Biochemist: The target is an Imm33-like domain-containing protein: MQNAARTLPNARQKQTCDKYQLPQHPPEDMVAIALDTLQSSPIYGTRIALPENGTISWFIHCGEHSSESGFYQALHTCHLEDTLPEVVPYLFLPEGTKFIIDRAGYEDVWTDETE

The starting antibody Fv is: VH: EVQLVESGGGLVQPGGSLRLSCAASGFTLGWENMNWVRQAPGKGLEWVGEINFKPRDGTTHYAESVKGRFTISRDDSKNSLYLQMNSLKTEDTAVYYCARLNDLSVSASEEEMYKSPWGQGTTVTVSS VL: DIVMTQTPLSLSVTPGQPASISCKSSQSFPEIYGKTSLNWVLQKPGQSPQRLIYEASNRASGVPDRFSGSGSGTDFTLKISRVEAEDVGVYYCMQSYKGVTFGQGTKLEIK

Folding the sequences together gives this model.
Amino acid sequence: MQNAARTLPNARQKQTCDKYQLPQHPPEDMVAIALDTLQSSPIYGTRIALPENGTISWFIHCGEHSSESGFYQALHTCHLEDTLPEVVPYLFLPEGTKFIIDRAGYEDVWTDETE
Amino acid sequence: EVQLVESGGGLVQPGGSLRLSCAASGFTLGWENMNWVRQAPGKGLEWVGEINFKPRDGTTHYAESVKGRFTISRDDSKNSLYLQMNSLKTEDTAVYYCARLNDLSVSASEEEMYKSPWGQGTTVTVSS
Amino acid sequence: DIVMTQTPLSLSVTPGQPASISCKSSQSFPEIYGKTSLNWVLQKPGQSPQRLIYEASNRASGVPDRFSGSGSGTDFTLKISRVEAEDVGVYYCMQSYKGVTFGQGTKLEIK
């Protein structure tokens, strides 16, 4: 179980934020991830804006999204290195950021402006 | 101090309708998966349905026994959850609870989420 | 749909004696870094339900250490090492992996 060690980005996390000219924002201790989808492509991430004291901002799934109950599970952010390491460089991107990546070099990162 | 307070129960004839409310305080209801659970007299707990938190577009799921008759909604401005019950049957007679039961929480720590109390419930009686 | 099956459905226990309740699920729950989405809920007479155990084995805040949960996959157990008068009520297992589903409940009484 990870504690508060995530306040400092690693080199790849810094590089990702710099590449898109976005500020660094530490991830929470937990992410929401669709663990049943990890073998699919592409990989999708969305970082929502949280209410005060919010606990999960990152929502990650692979392949097709589903509205099925239990699609997302909570996972400690530190376990992403073992579970889906491809997303780790993106974790410091700020609230409102989305990404689509695959395992062959495709990368699309953007921020929703609003509605 | 998390609280859930159900209201709107009462006596209704078969085929009738009733709308239950659940007022939440101590957390932001729209950031949580919320559930309705019922308990018929002398029976066990039965899950009725859920509404998903905001990132999942507030999608709803229902037990087969109520599908097509019950509708869950929420009003974020009032921090309230609703259960619209139509075409009521005598089998729907129960105490109805709203509850935060799912493992995933956007607005509460793991410790806080598992401390979440149930409300006191509101009683629905469907009888001719 | 996941079905949760409890045994026994009723227990009568002499104070100070142990109690054990079994819960079986129709589907296996994955263990995710030691966590399994299986819970135990107690409803004392005249009260609303309350969570006793989450993640199969973690006691909720304020729950005495005489309560313990164990199990994985499809088979789960709640144990009370020494039953006390305040433990009377109905115990439910509850899965929270794919939506929410309750077992039938086990009524615990003191003899």

Structural biologist: All structures and binding outcomes here are computed predictions, not experimental measurements.

Biochemist: Numbering each chain sequentially, what does heavy-chain S107->Y do?

Structural biologist: Predicted affinity decreases, so the starting Fv remains the working design. In CDR-H3, serine grazes the target loop around P51, while tyrosine rests against P51. That added contact doesn't explain the decline.

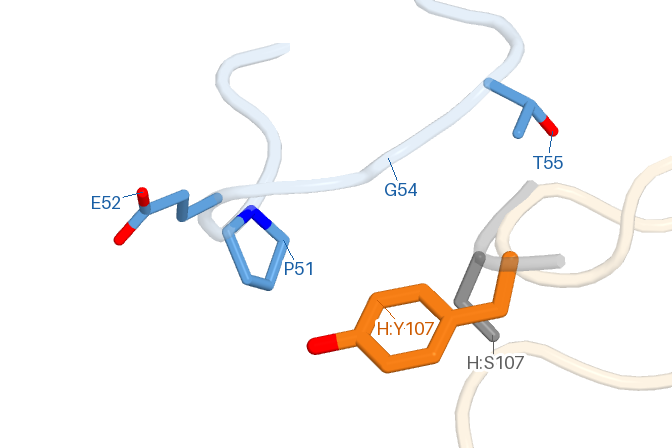
Heavy-chain S107->Y near target P51 and T55, with the old side chain gray, the new orange and target residues blue. Throughout, dashed lines are the polar contacts of just the one model drawn; the description keeps to bonds found in a majority of the models.

Biochemist: What about heavy-chain N52->L/D103->N/S107->Y/A108->G?

Structural biologist: The modelled interface improves, and this becomes the working design. In CDR-H2, L52 lies against target S69, where asparagine only brushed S67. Position 108 trades a backbone hydrogen bond to target T55 for one to N53. Y107 makes little contact, and position 103 still makes no steady one. Heavy-chain M113 meets target I56 and A74, although light-chain K98 loses its salt bridge to target D36. No single edit can take the credit.

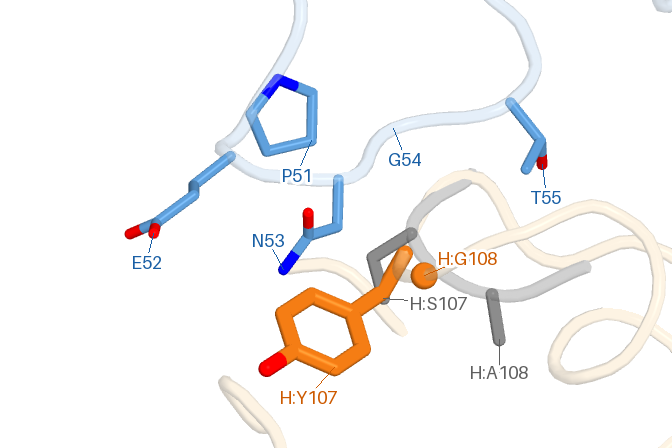
Heavy-chain S107->Y/A108->G beside target N53 and T55.

Biochemist: And heavy-chain R56->Q with light-chain Y33->L?

Structural biologist: Predicted affinity is about level, so neither is kept. In CDR-H2, glutamine preserves arginine's hydrogen bonds to the target backbone at S66 and E68. In CDR-L1, leucine touches target L35 but gives up tyrosine's packing against L75 and H79 and its hydrogen bond to D82.

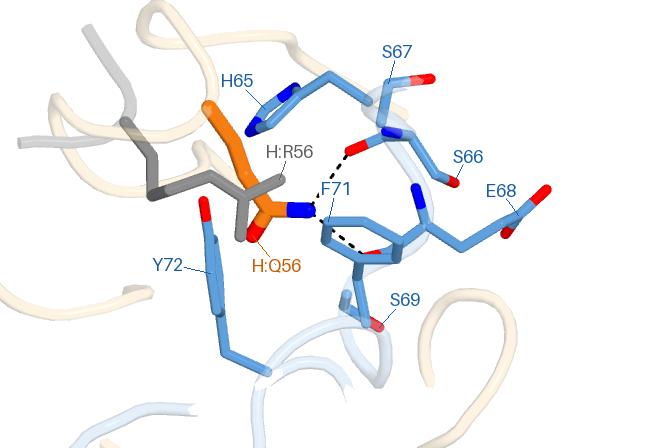
Heavy-chain R56->Q among target H65, S66, E68 and Y72.

Biochemist: How does heavy-chain R56->G/S109->N fare?

Structural biologist: The modelled interface deteriorates, and the candidate is dropped. Glycine has no side chain to reach target S66, E68 or Y72, a plausible cause. Position 109 in CDR-H3 goes from no steady contact to skimming target T55.

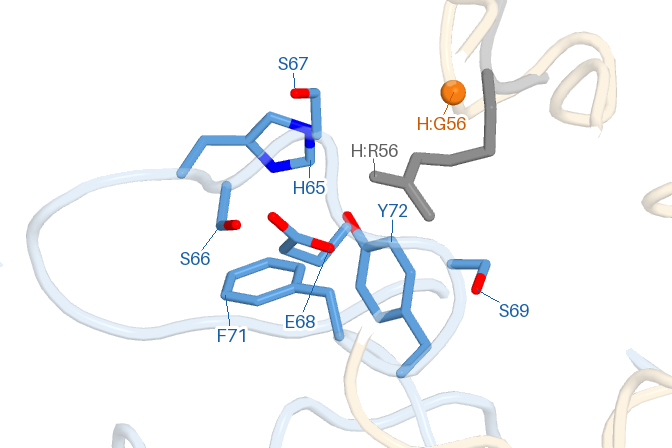
Heavy-chain R56->G with target S66, E68 and Y72.

Biochemist: What happens with heavy-chain S109->E?

Structural biologist: Predicted affinity hardly moves, so serine stays. Neither residue steadily engages the target here, and heavy-chain M113 leaves target I56 and A74 at no apparent cost.

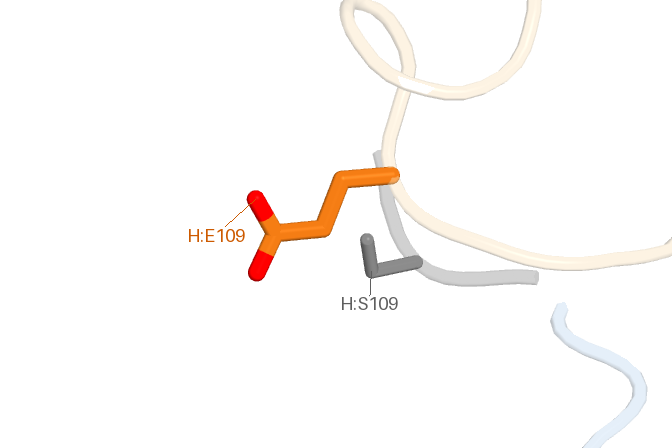
Heavy-chain S109->E, with the old binder overlaid on the new pose and no target residue close enough to draw.

Biochemist: And heavy-chain L104->Y/G108->K?

Structural biologist: Predicted affinity decreases sharply, and both are discarded. L104 sits against target A32, Y72 and A74, and G108 bonds to the backbone of target N53, but the edited antibody cannot be placed reliably. The larger side chains may not fit, though I can't tell which is responsible.

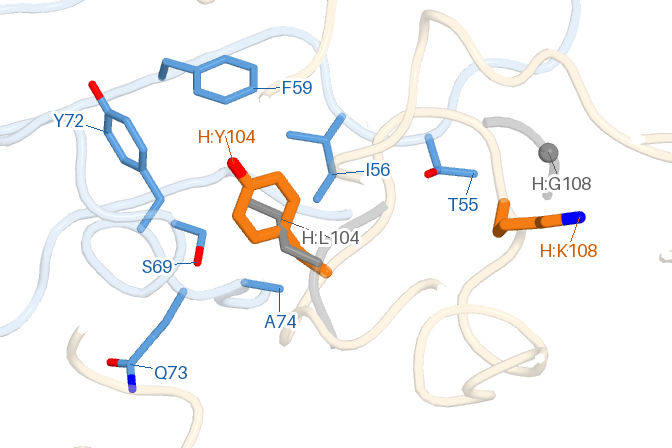
Heavy-chain L104->Y/G108->K near target T55, Y72 and A74.

Biochemist: What does heavy-chain R56->Q do alone?

Structural biologist: Predicted affinity increases, and Q56 joins the working design. Like arginine, it bonds to the backbone of target S66 and E68 and leans on Y72. Elsewhere, heavy-chain W31 and T59 pick up target I48 and S67, and heavy-chain V106 gains a backbone hydrogen bond with target I56, while some other contacts lapse. A shorter, neutral donor may let the loops settle better. This also suggests that light-chain Y33->L cancels the benefit when the two are paired.

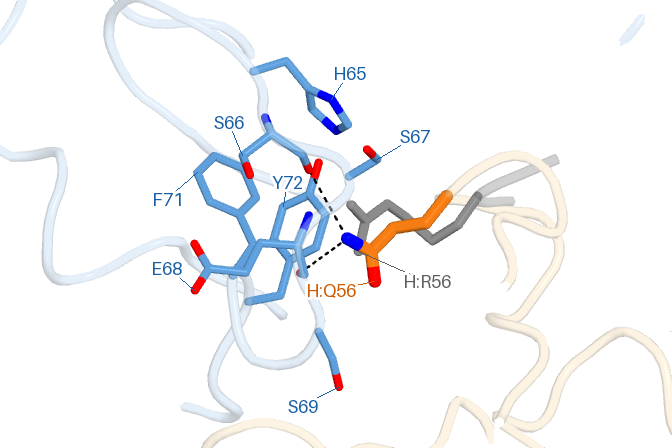
Heavy-chain R56->Q beside target S66, S67, E68 and Y72.

Biochemist: How about heavy-chain V106->P with light-chain Y33->I?

Structural biologist: The modelled interface deteriorates badly, so neither carries forward. Proline, which lacks a backbone NH, keeps valine's hydrogen bond with target T55 but loses the one with I56. Isoleucine retains target L75 but forfeits tyrosine's contact with H79 and its hydrogen bond, now to T83. Either loss could matter.

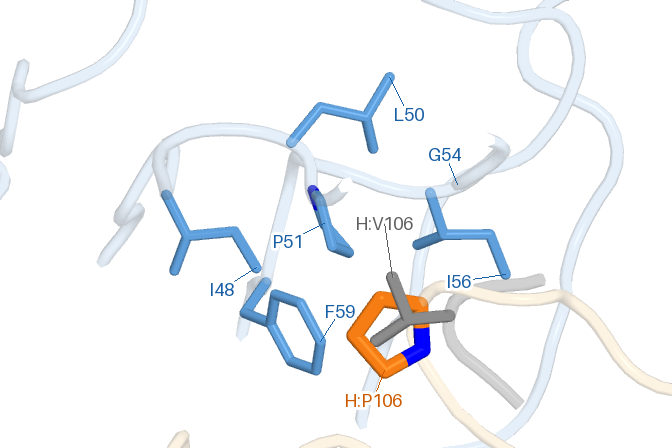
Heavy-chain V106->P near target P51, I56 and F59.

Biochemist: And heavy-chain E32->D with light-chain E31->N?

Structural biologist: This pair increases predicted affinity and enters the working design. Neither position, in CDR-H1 and CDR-L1 respectively, steadily contacts the target before or after. The effect may be indirect, since heavy-chain L104 now reaches target Q73, and heavy-chain V106 nestles against target I48 and F59.

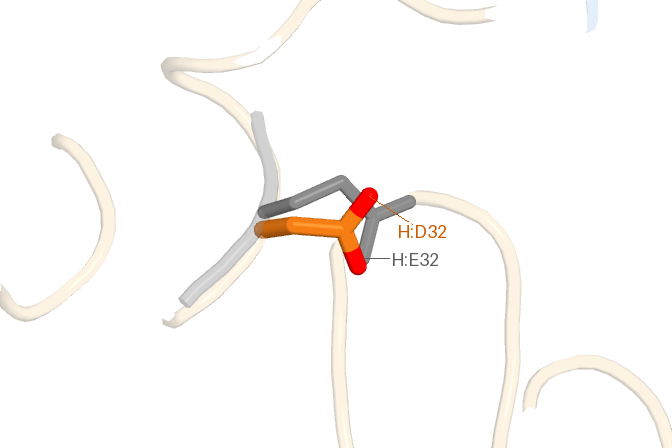
Heavy-chain E32->D, with no target residue close enough to draw.

Biochemist: What comes of light-chain K98->L?

Structural biologist: A large decrease in predicted affinity, so lysine stays. In the working design, this CDR-L3 lysine again forms a salt bridge with target D36, whereas leucine merely grazes target S69. Heavy-chain H61 also slips off target E68. Losing the charge pair probably contributes, but other candidates manage without that bridge.

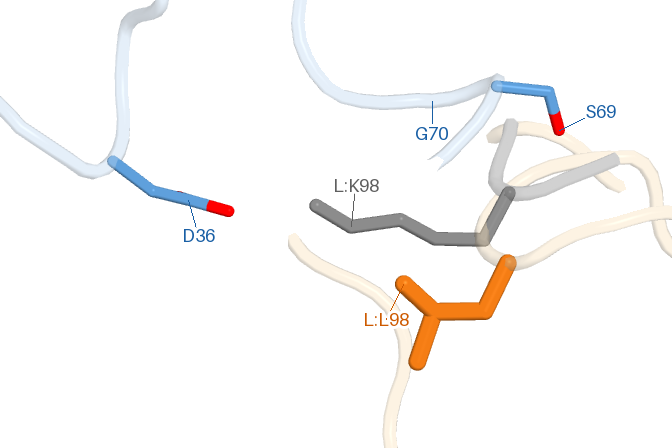
Light-chain K98->L with target D36, S69 and G70.

Biochemist: And heavy-chain V106->D?

Structural biologist: The modelled interface deteriorates severely, and valine is retained. Aspartate holds none of its contacts, losing both the packing against target I48, P51 and F59 and the backbone bonds with T55 and I56. Burying a charge on that hydrophobic patch is likely too costly.

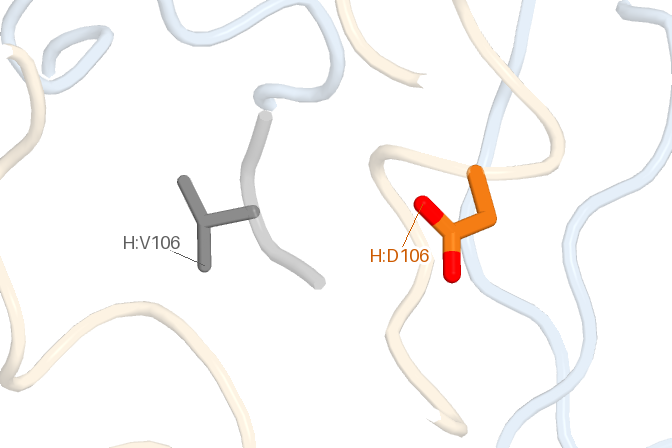
Heavy-chain V106->D, with the old binder overlaid on the new pose and no target residue close enough to draw.

Biochemist: What does heavy-chain Q56->W give?

Structural biologist: Predicted affinity decreases steeply, so glutamine remains. Tryptophan lies against target H65 and Y72 but drops the hydrogen bonds to S66 and E68, while heavy-chain T59 and H61 lose their hold on the same loop. Aromatic bulk apparently cannot replace those polar contacts.

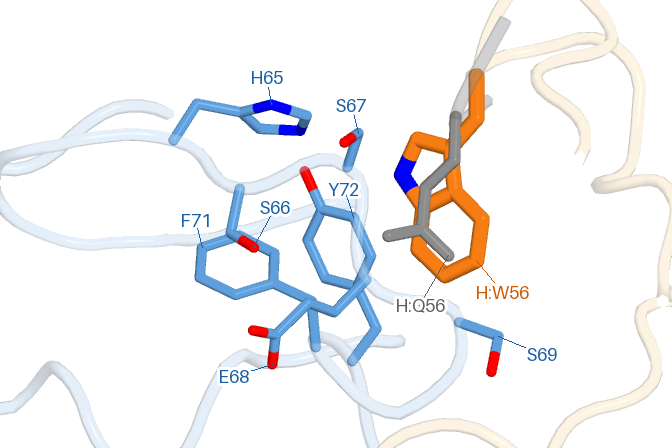
Heavy-chain Q56->W among target H65, S66, E68 and Y72.

Biochemist: And heavy-chain N103->H?

Structural biologist: Predicted affinity is essentially unchanged, and asparagine stays. Histidine exchanges a hydrogen bond to target Q73 for one to the Y72 backbone, perhaps an even trade. Light-chain K98 loses its salt bridge without evident penalty.

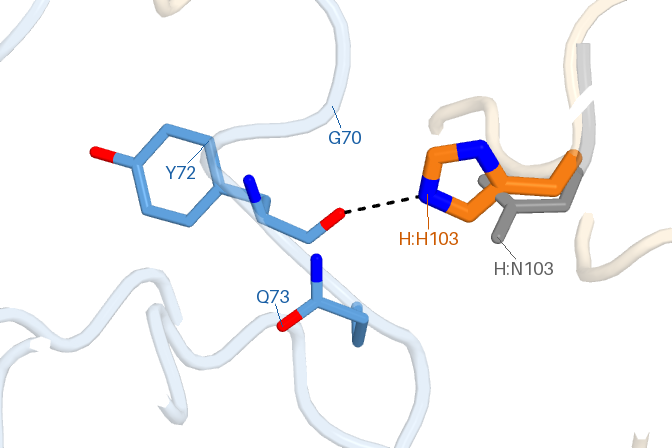
Heavy-chain N103->H beside target G70, Y72 and Q73.

Biochemist: What about heavy-chain E50->Q/Q56->S with light-chain I32->L/G99->R?

Structural biologist: The modelled interface deteriorates greatly, and the candidate is set aside. Heavy-chain position 50 loses its hydrogen bond to target S69, and serine at 56 seems too short to make glutamine's contacts. Light-chain position 32 keeps target L35 but loses Q73, and light-chain 99 swaps a backbone bond to target S69 for a salt bridge with E68. The antibody also shifts position, so blame can't be apportioned.

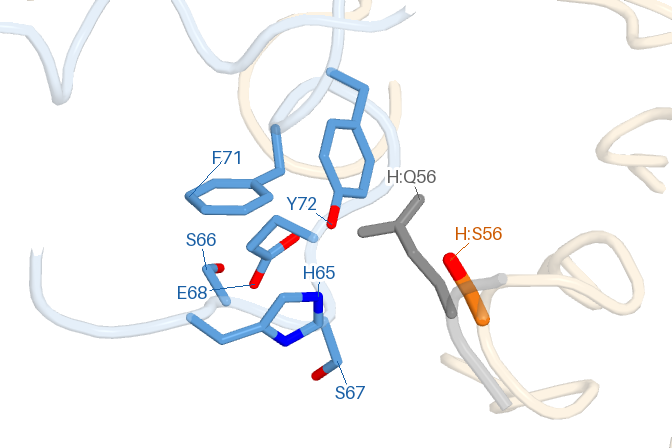
Heavy-chain Q56->S near target S66, E68 and Y72.

Biochemist: Which design comes out best?

Structural biologist: The one with heavy-chain E32->D/N52->L/R56->Q/D103->N/S107->Y/A108->G and light-chain E31->N. Its interface is confidently modelled, and its predicted affinity is far above the starting Fv's: VH: EVQLVESGGGLVQPGGSLRLSCAASGFTLGWDNMNWVRQAPGKGLEWVGEILFKPQDGTTHYAESVKGRFTISRDDSKNSLYLQMNSLKTEDTAVYYCARLNNLSVYGSEEEMYKSPWGQGTTVTVSS VL: DIVMTQTPLSLSVTPGQPASISCKSSQSFPNIYGKTSLNWVLQKPGQSPQRLIYEASNRASGVPDRFSGSGSGTDFTLKISRVEAEDVGVYYCMQSYKGVTFGQGTKLEIK

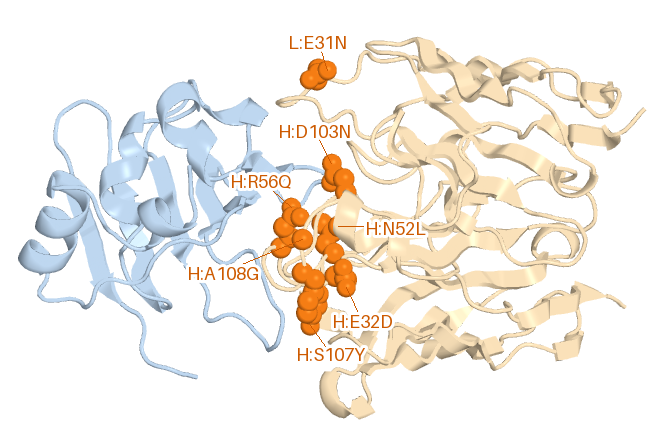
The final complex, with the target pale blue, the antibody pale orange and side chains that differ from the start as orange spheres.

Biochemist: So what does this target want from a binder?

Structural biologist: The predictions favor aliphatic side chains in CDR-H3: V106 against target I48, P51 and F59, with its backbone bonded to T55 and I56, and heavy-chain L104 over target Y72 to A74. At heavy-chain 56, they favor a slender hydrogen-bond donor that reaches the target's S66 and E68 backbone, with glutamine ahead of arginine. Heavy-chain E50 and light-chain G99 bond to target S69, though their separate value is untested.

On the light chain, they favor tyrosine at 33, which both packs and hydrogen-bonds, and lysine at 98 near target D36. They argue against aspartate at heavy-chain 106, tryptophan at heavy-chain 56 and leucine at light-chain 98. Combined edits also cast doubt on proline at heavy-chain 106, very small residues at 56, and extra bulk at 104 and 108.